Side-chain replacements in a minibinder against a Streptococcus suis regulator

A strand serine, engaged through both its side chain and its backbone, marked the site on the target, a sensory transduction regulator from Streptococcus suis. Around it lay hydrophobic side chains and several arginines.

Target sequence: MDRLNECFQTFMREDGFLMKIIEEEEAYKYLGRLSIAPDRLIDFSLLIPKSPDTEVVQIVFDKLGIQDQNHSREEWLEFINQMNLEHGIHYYFCLKEDGSIFARYVLPIRPSNVSLIYDLIRVGSGVIRRFIDEMEERFLVNQE

Starting binder, 66 residues: SKELQEALRELLEEVRRDGSIDQDEAMMKLNRILWSFGIDPVFLLSRYYVIDDPVEIVERVLKEFQ

All structures and binding outcomes were computer predictions, and none was measured. Each mutant was built on the baseline, the best design up to that point, and compared with it. Replacements were carried forward only where stated.

1. The predicted effect of N31Y with R47S on affinity was strongly detrimental. Binder N31, in helix 2, had hydrogen-bonded to target S35 and the backbone of A37 and P38, whereas R47, in helix 3, only grazed the target. The mutant could not be placed reliably, probably because a bulky ring could not reproduce the small amide's bonds.

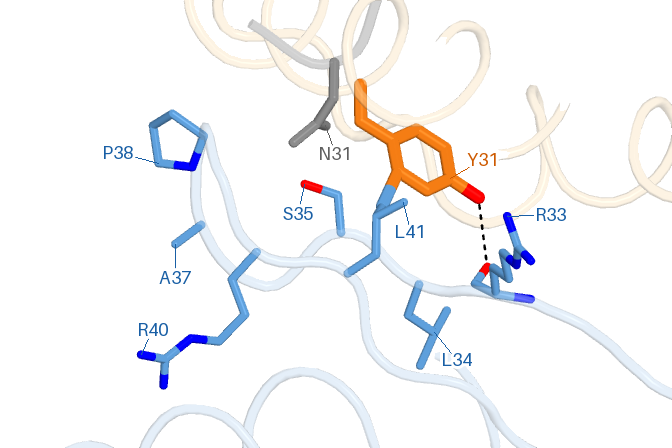
N31Y near target S35, A37, P38 and L41, with the old side chain gray, the new one orange and target residues blue. Only one of the repeated predictions is pictured each time, with dashes for its possible hydrogen bonds; the text follows the consensus of the predictions, so the two can differ.

2. With F43M and S46Q, both in helix 3, interaction with the target was predicted to be essentially unaffected. M43 kept the phenylalanine's packing on target F17, L34, Y118 and R122 but lost I121. Q46 exchanged contact with target F17 for F44 and a hydrogen bond to the L18 backbone. A flexible hydrophobic residue thus appeared able to stand in for the ring.

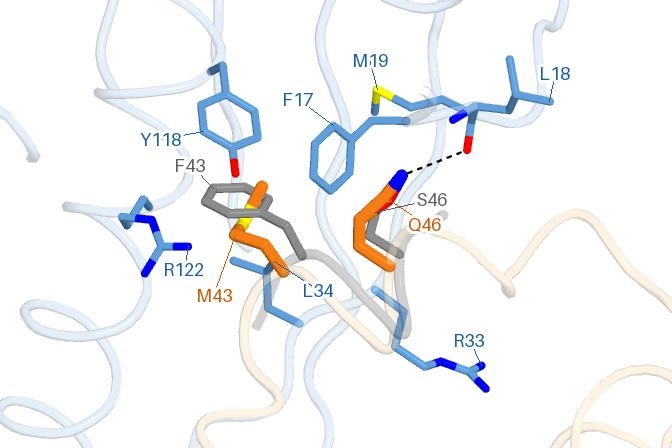
F43M and S46Q near target F17, L18, L34, Y118 and R122.

3. All told, the Q23E, F43E and Y48M mutant was predicted to bind more weakly. No dependable complex emerged. Binder Q23 and Y48 had made little or no contact, so the likeliest cause was the charge replacing F43 against hydrophobic target F17, L34 and I121.

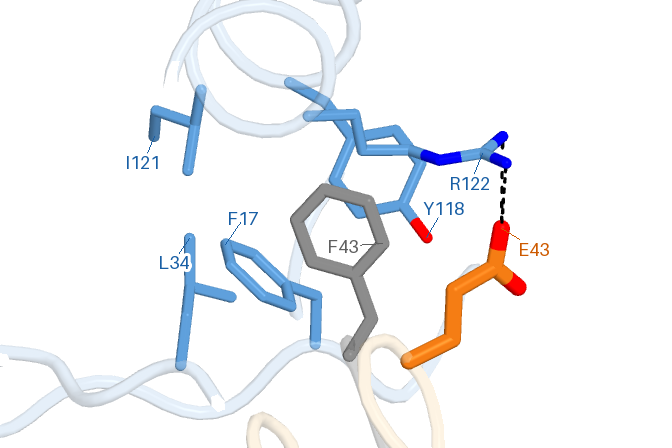
F43E near target F17, L34, Y118, I121 and R122.

4. D24I, R47W and D52V on the binder lowered predicted binding relative to the baseline and left the pose uncertain. Isoleucine could not keep the salt bridge from D24, in helix 2, to target R33. The other positions had been peripheral, although the added bulk and hydrophobicity there may also have contributed.

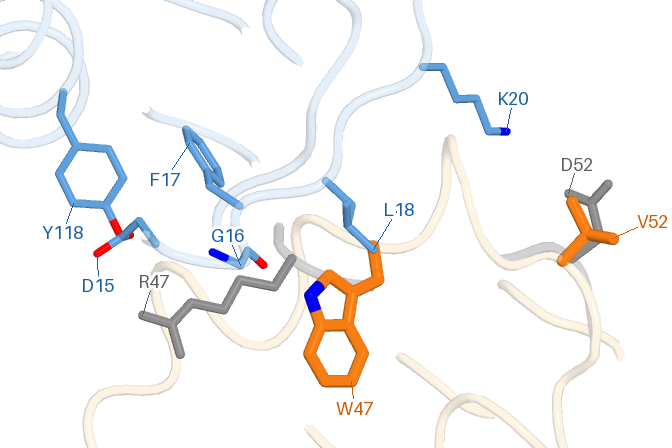
R47W and D52V laid onto the earlier design's pose, near target D15, G16, L18 and K20.

5. For M28H, Y49A and R60Y, no clear effect on affinity was expected. H28 kept target L41 but lost D39, and position 60 stayed off the interface. Shortening loop residue Y49 removed its packing on target K20, L31, G32 and R33, and binder S46 lost target F17. The contacts did not explain why these losses cost so little.

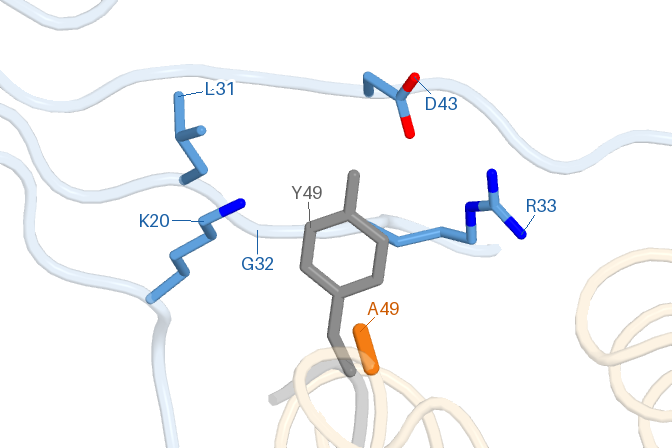
Y49A near target K20, L31, G32 and R33.

6. Under M28L, modelled interaction with the target was about the same. Leucine, similar in size and hydrophobicity, lay against target D39 and L41 as methionine had. Binder R47 gained a hydrogen bond to the target G16 backbone, without evident benefit.

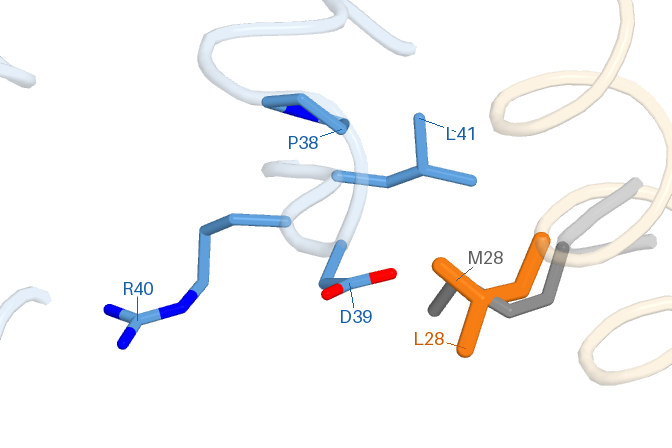
M28L near target P38, D39, R40 and L41.

7. Overall, the M27P and D52N mutant was predicted to bind much as the baseline did. Position 27 still only skirted target R33 and L41, and N52 lost a marginal contact with K20. Binder S46 traded packing on target F17 for a backbone hydrogen bond with R33. Proline usually strains a helix, but no net cost appeared.

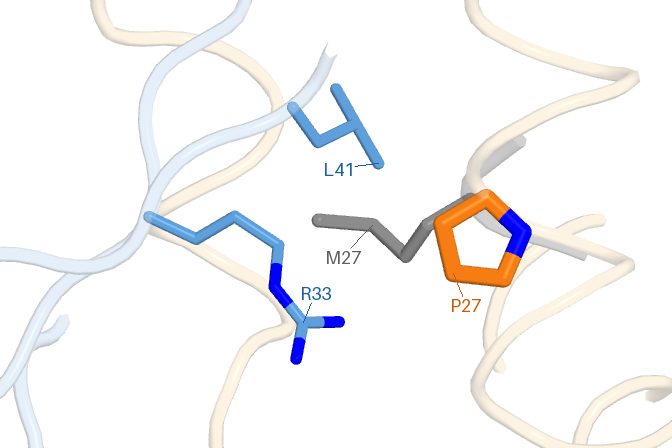
M27P near target R33 and L41.

8. P41D, F43L and V50T raised computed binding, and this mutant became the baseline. In the loop before helix 3, D41 took over the salt bridge to target R122 from binder D40. L43 gave up target F17 and Y118 but reached F44, while T50 kept only K20. Binder V42 gained packing on target L34 and S125, and S46 on R33. The loop may have seated better, but no single replacement could be credited.

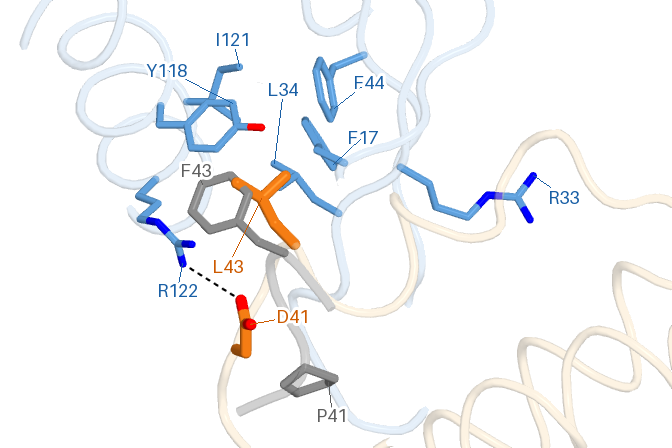
F43L and P41D near target F17, L34, F44, I121 and R122.

9. The expected effect of D41P, L43Y and S46F on affinity was detrimental. Restoring proline removed the salt bridge to target R122, Y43 made no lasting contact, and binder V42 lost its backbone bond to target S35 and its packing on S125. F46 spread across target F17, M19, L34, F44 and Y118, apparently without compensating.

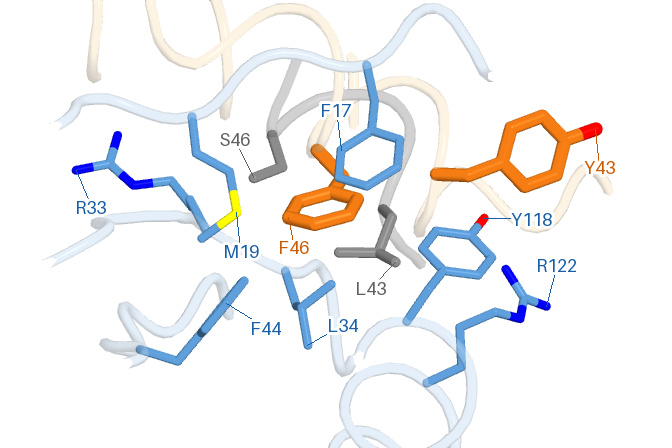
S46F and L43Y near target F17, M19, L34, F44 and Y118.

10. With L43E and S46M, interaction was predicted to be disfavoured. E43 formed a salt bridge with target R122 and a hydrogen bond with Y118, but abandoned L34, F44 and I121. M46 covered target L34 and F44 but lost the bond to the R33 backbone, and binder V42 left target S125. As in mutant 3, the cost of stripping water from a glutamate may have outweighed any pairing.

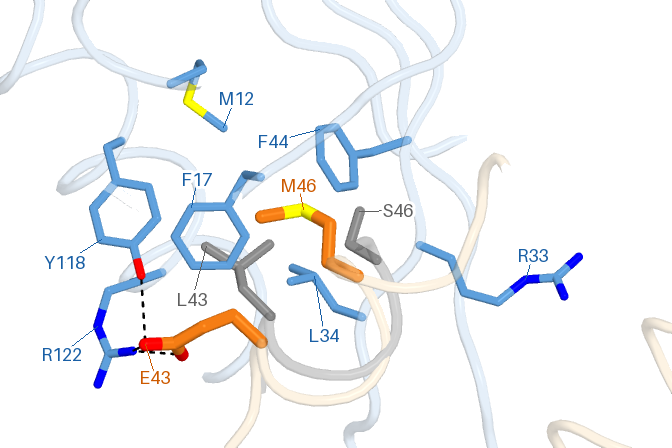
S46M and L43E near target F17, L34, F44, Y118 and R122.

11. Taken together, N31H, V42Y and S46L gave much weaker predicted binding, with no trustworthy pose. All three enlarged residues that had hydrogen-bonded to the target between R33 and P38. Crowding was a plausible cause, and histidine probably could not match the geometry of binder N31.

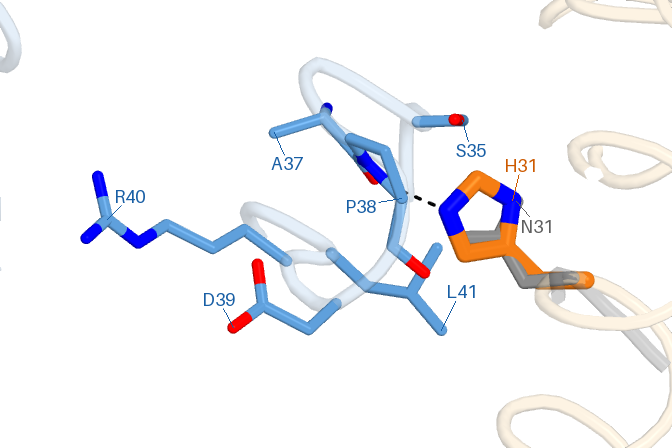
N31H near target S35, A37, P38 and L41.

12. W35L and S46Q sent predicted binding far below the baseline, and the complex was poorly defined. Binder W35, in helix 2, had hydrogen-bonded to target S35 and covered I36, A37 and P38. Leucine lacked both the donor and the broad ring. Since mutant 2 had tolerated Q46, the lost tryptophan was the likelier cause.

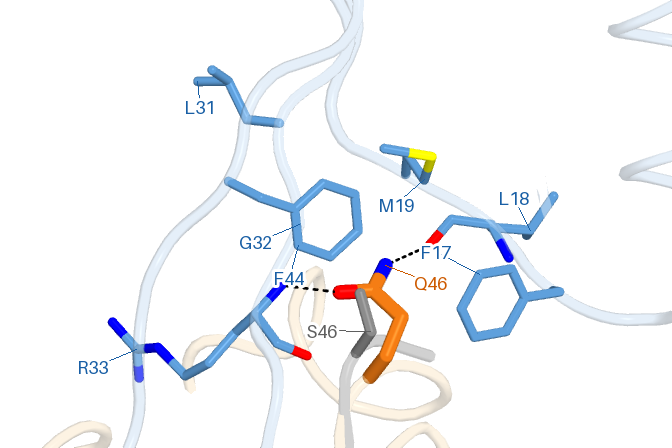
S46Q near target F17, G32, R33 and F44.

13. The modelled effect of V42P on affinity was beneficial, and it was carried forward. P42 kept the backbone hydrogen bond with target S35 and the packing on S125, but lost L34. With no contact gained, the benefit may have come from proline holding the loop in its bound shape.

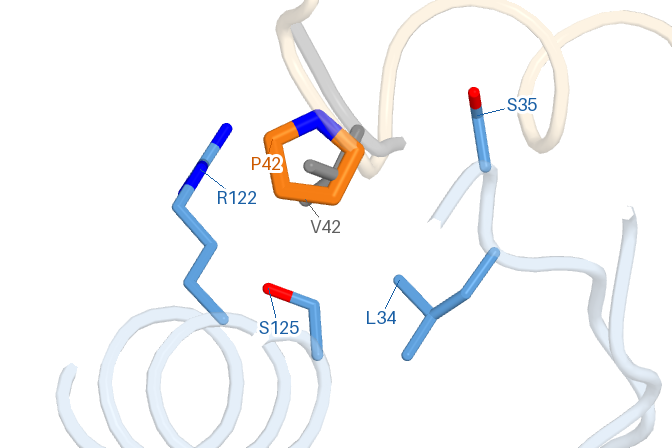
V42P near target L34, S35, R122 and S125.

14. Under Q23K and M28L, both in helix 2, interaction was predicted to be favoured, and both joined the baseline. K23 lost the hydrogen bond that glutamine had by then formed with target R33, while binder M27 came to rest on that arginine. L28 kept target D39 but not L41. M28L alone had been neutral on an earlier baseline, and the contacts did not clearly account for the gain.

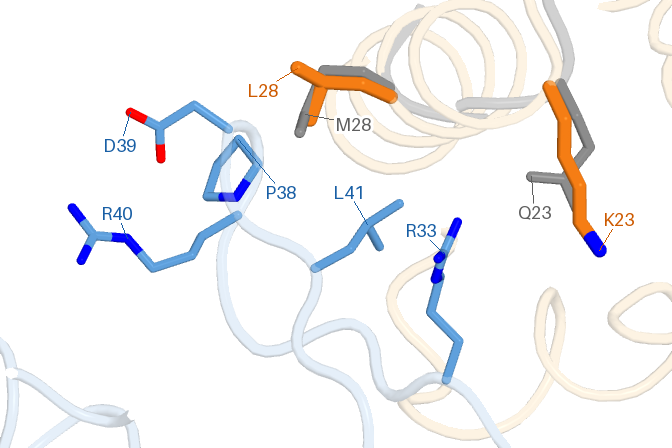
M28L and Q23K near target R33, D39 and L41.

15. On balance, the L28A and Y49S mutant was expected to bind more weakly. A28 no longer reached target D39, S49 only brushed the K20 and L31 to R33 surface that tyrosine had covered, and binder M27 lost target R33. Because mutant 5 had tolerated alanine at 49, the shortening at 28, or the combination, may have mattered more.

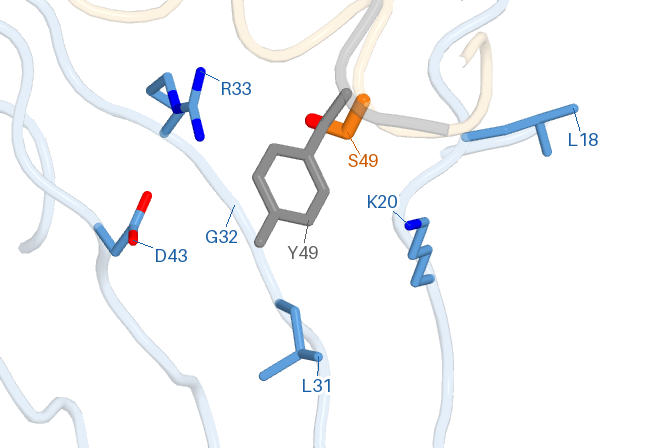
Y49S near target K20, L31, G32 and R33.

16. N31V, S46V and Y49W reduced computed binding sharply, and no reliable arrangement was found. Valine could not supply the side-chain hydrogen bonds of binder N31, while W49 added bulk at a position facing target K20 and G32. Every mutant lacking N31 had fared very poorly, which implicated that residue, although it was never replaced alone.

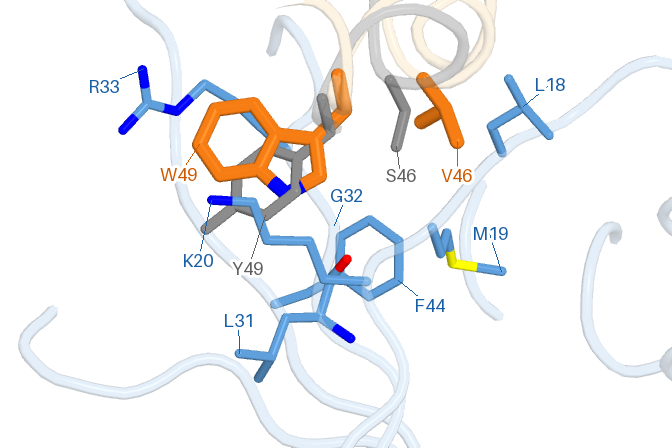
Y49W and S46V near target K20, L31, G32, R33 and F44.

17. The predicted effect of S46Q with D52E on affinity was beneficial, and both were retained. Q46 gave up the bond to the target R33 backbone but lay across F17, G32, R33 and F44. The longer E52 formed a salt bridge with target K20, where aspartate had made no stable contact. Binder W35 gained target R129, while L43 lost F44 and I121, and T50 lost K20. Extra reach probably helped, but the two replacements were not separated.

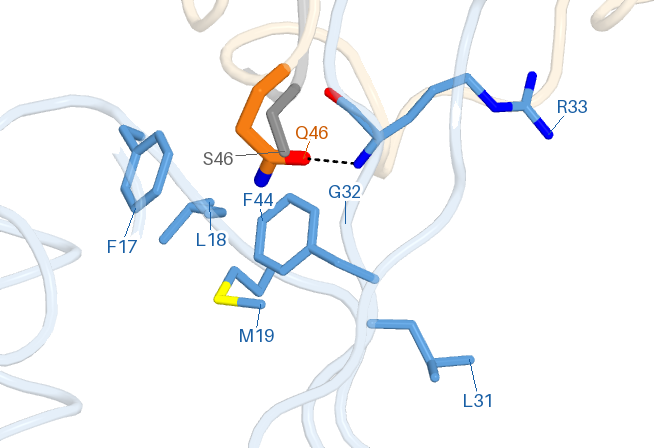
S46Q near target F17, G32, R33 and F44.

Mutant 17 was the best design overall, with a confidently modelled interface and far stronger predicted binding than the start. It carried Q23K, M28L, P41D, V42P, F43L, S46Q, V50T and D52E.

Final binder: SKELQEALRELLEEVRRDGSIDKDEAMLKLNRILWSFGIDDPLLLQRYYTIEDPVEIVERVLKEFQ

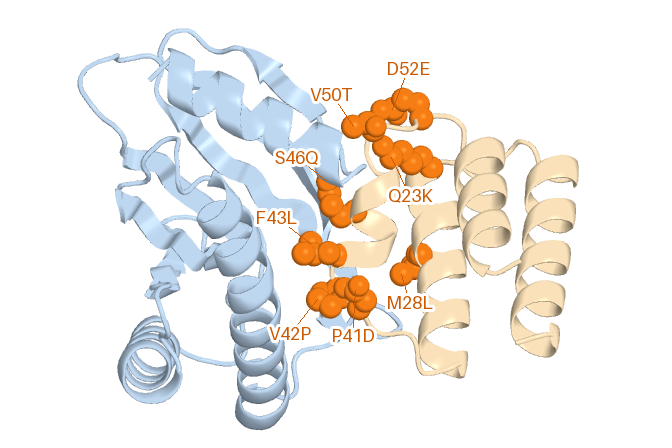
The final complex, with the target pale blue, the binder pale orange and side chains differing from the start as orange spheres.

The predictions favoured a binder that held target S35 to P38 with a small amide at position 31, tryptophan at 35 and a backbone hydrogen bond from proline at 42. The patch around target L34 and Y118 suited leucine, methionine or phenylalanine at binder 43, with glutamine accommodated at 46. Around this core, binder acids at 24, 41 and 52 paired with target R33, R122 and K20, and binder R32 with target D39. Leucine or methionine at 28 and tyrosine at 49 supplied packing that appeared more negotiable.

The predictions argued against replacing binder N31 or W35, placing glutamate or tyrosine at 43, removing the acids facing target R33 and R122, or shrinking 28 and 49 together. These cautions all came from combined replacements, and only V42P showed a predicted benefit in isolation.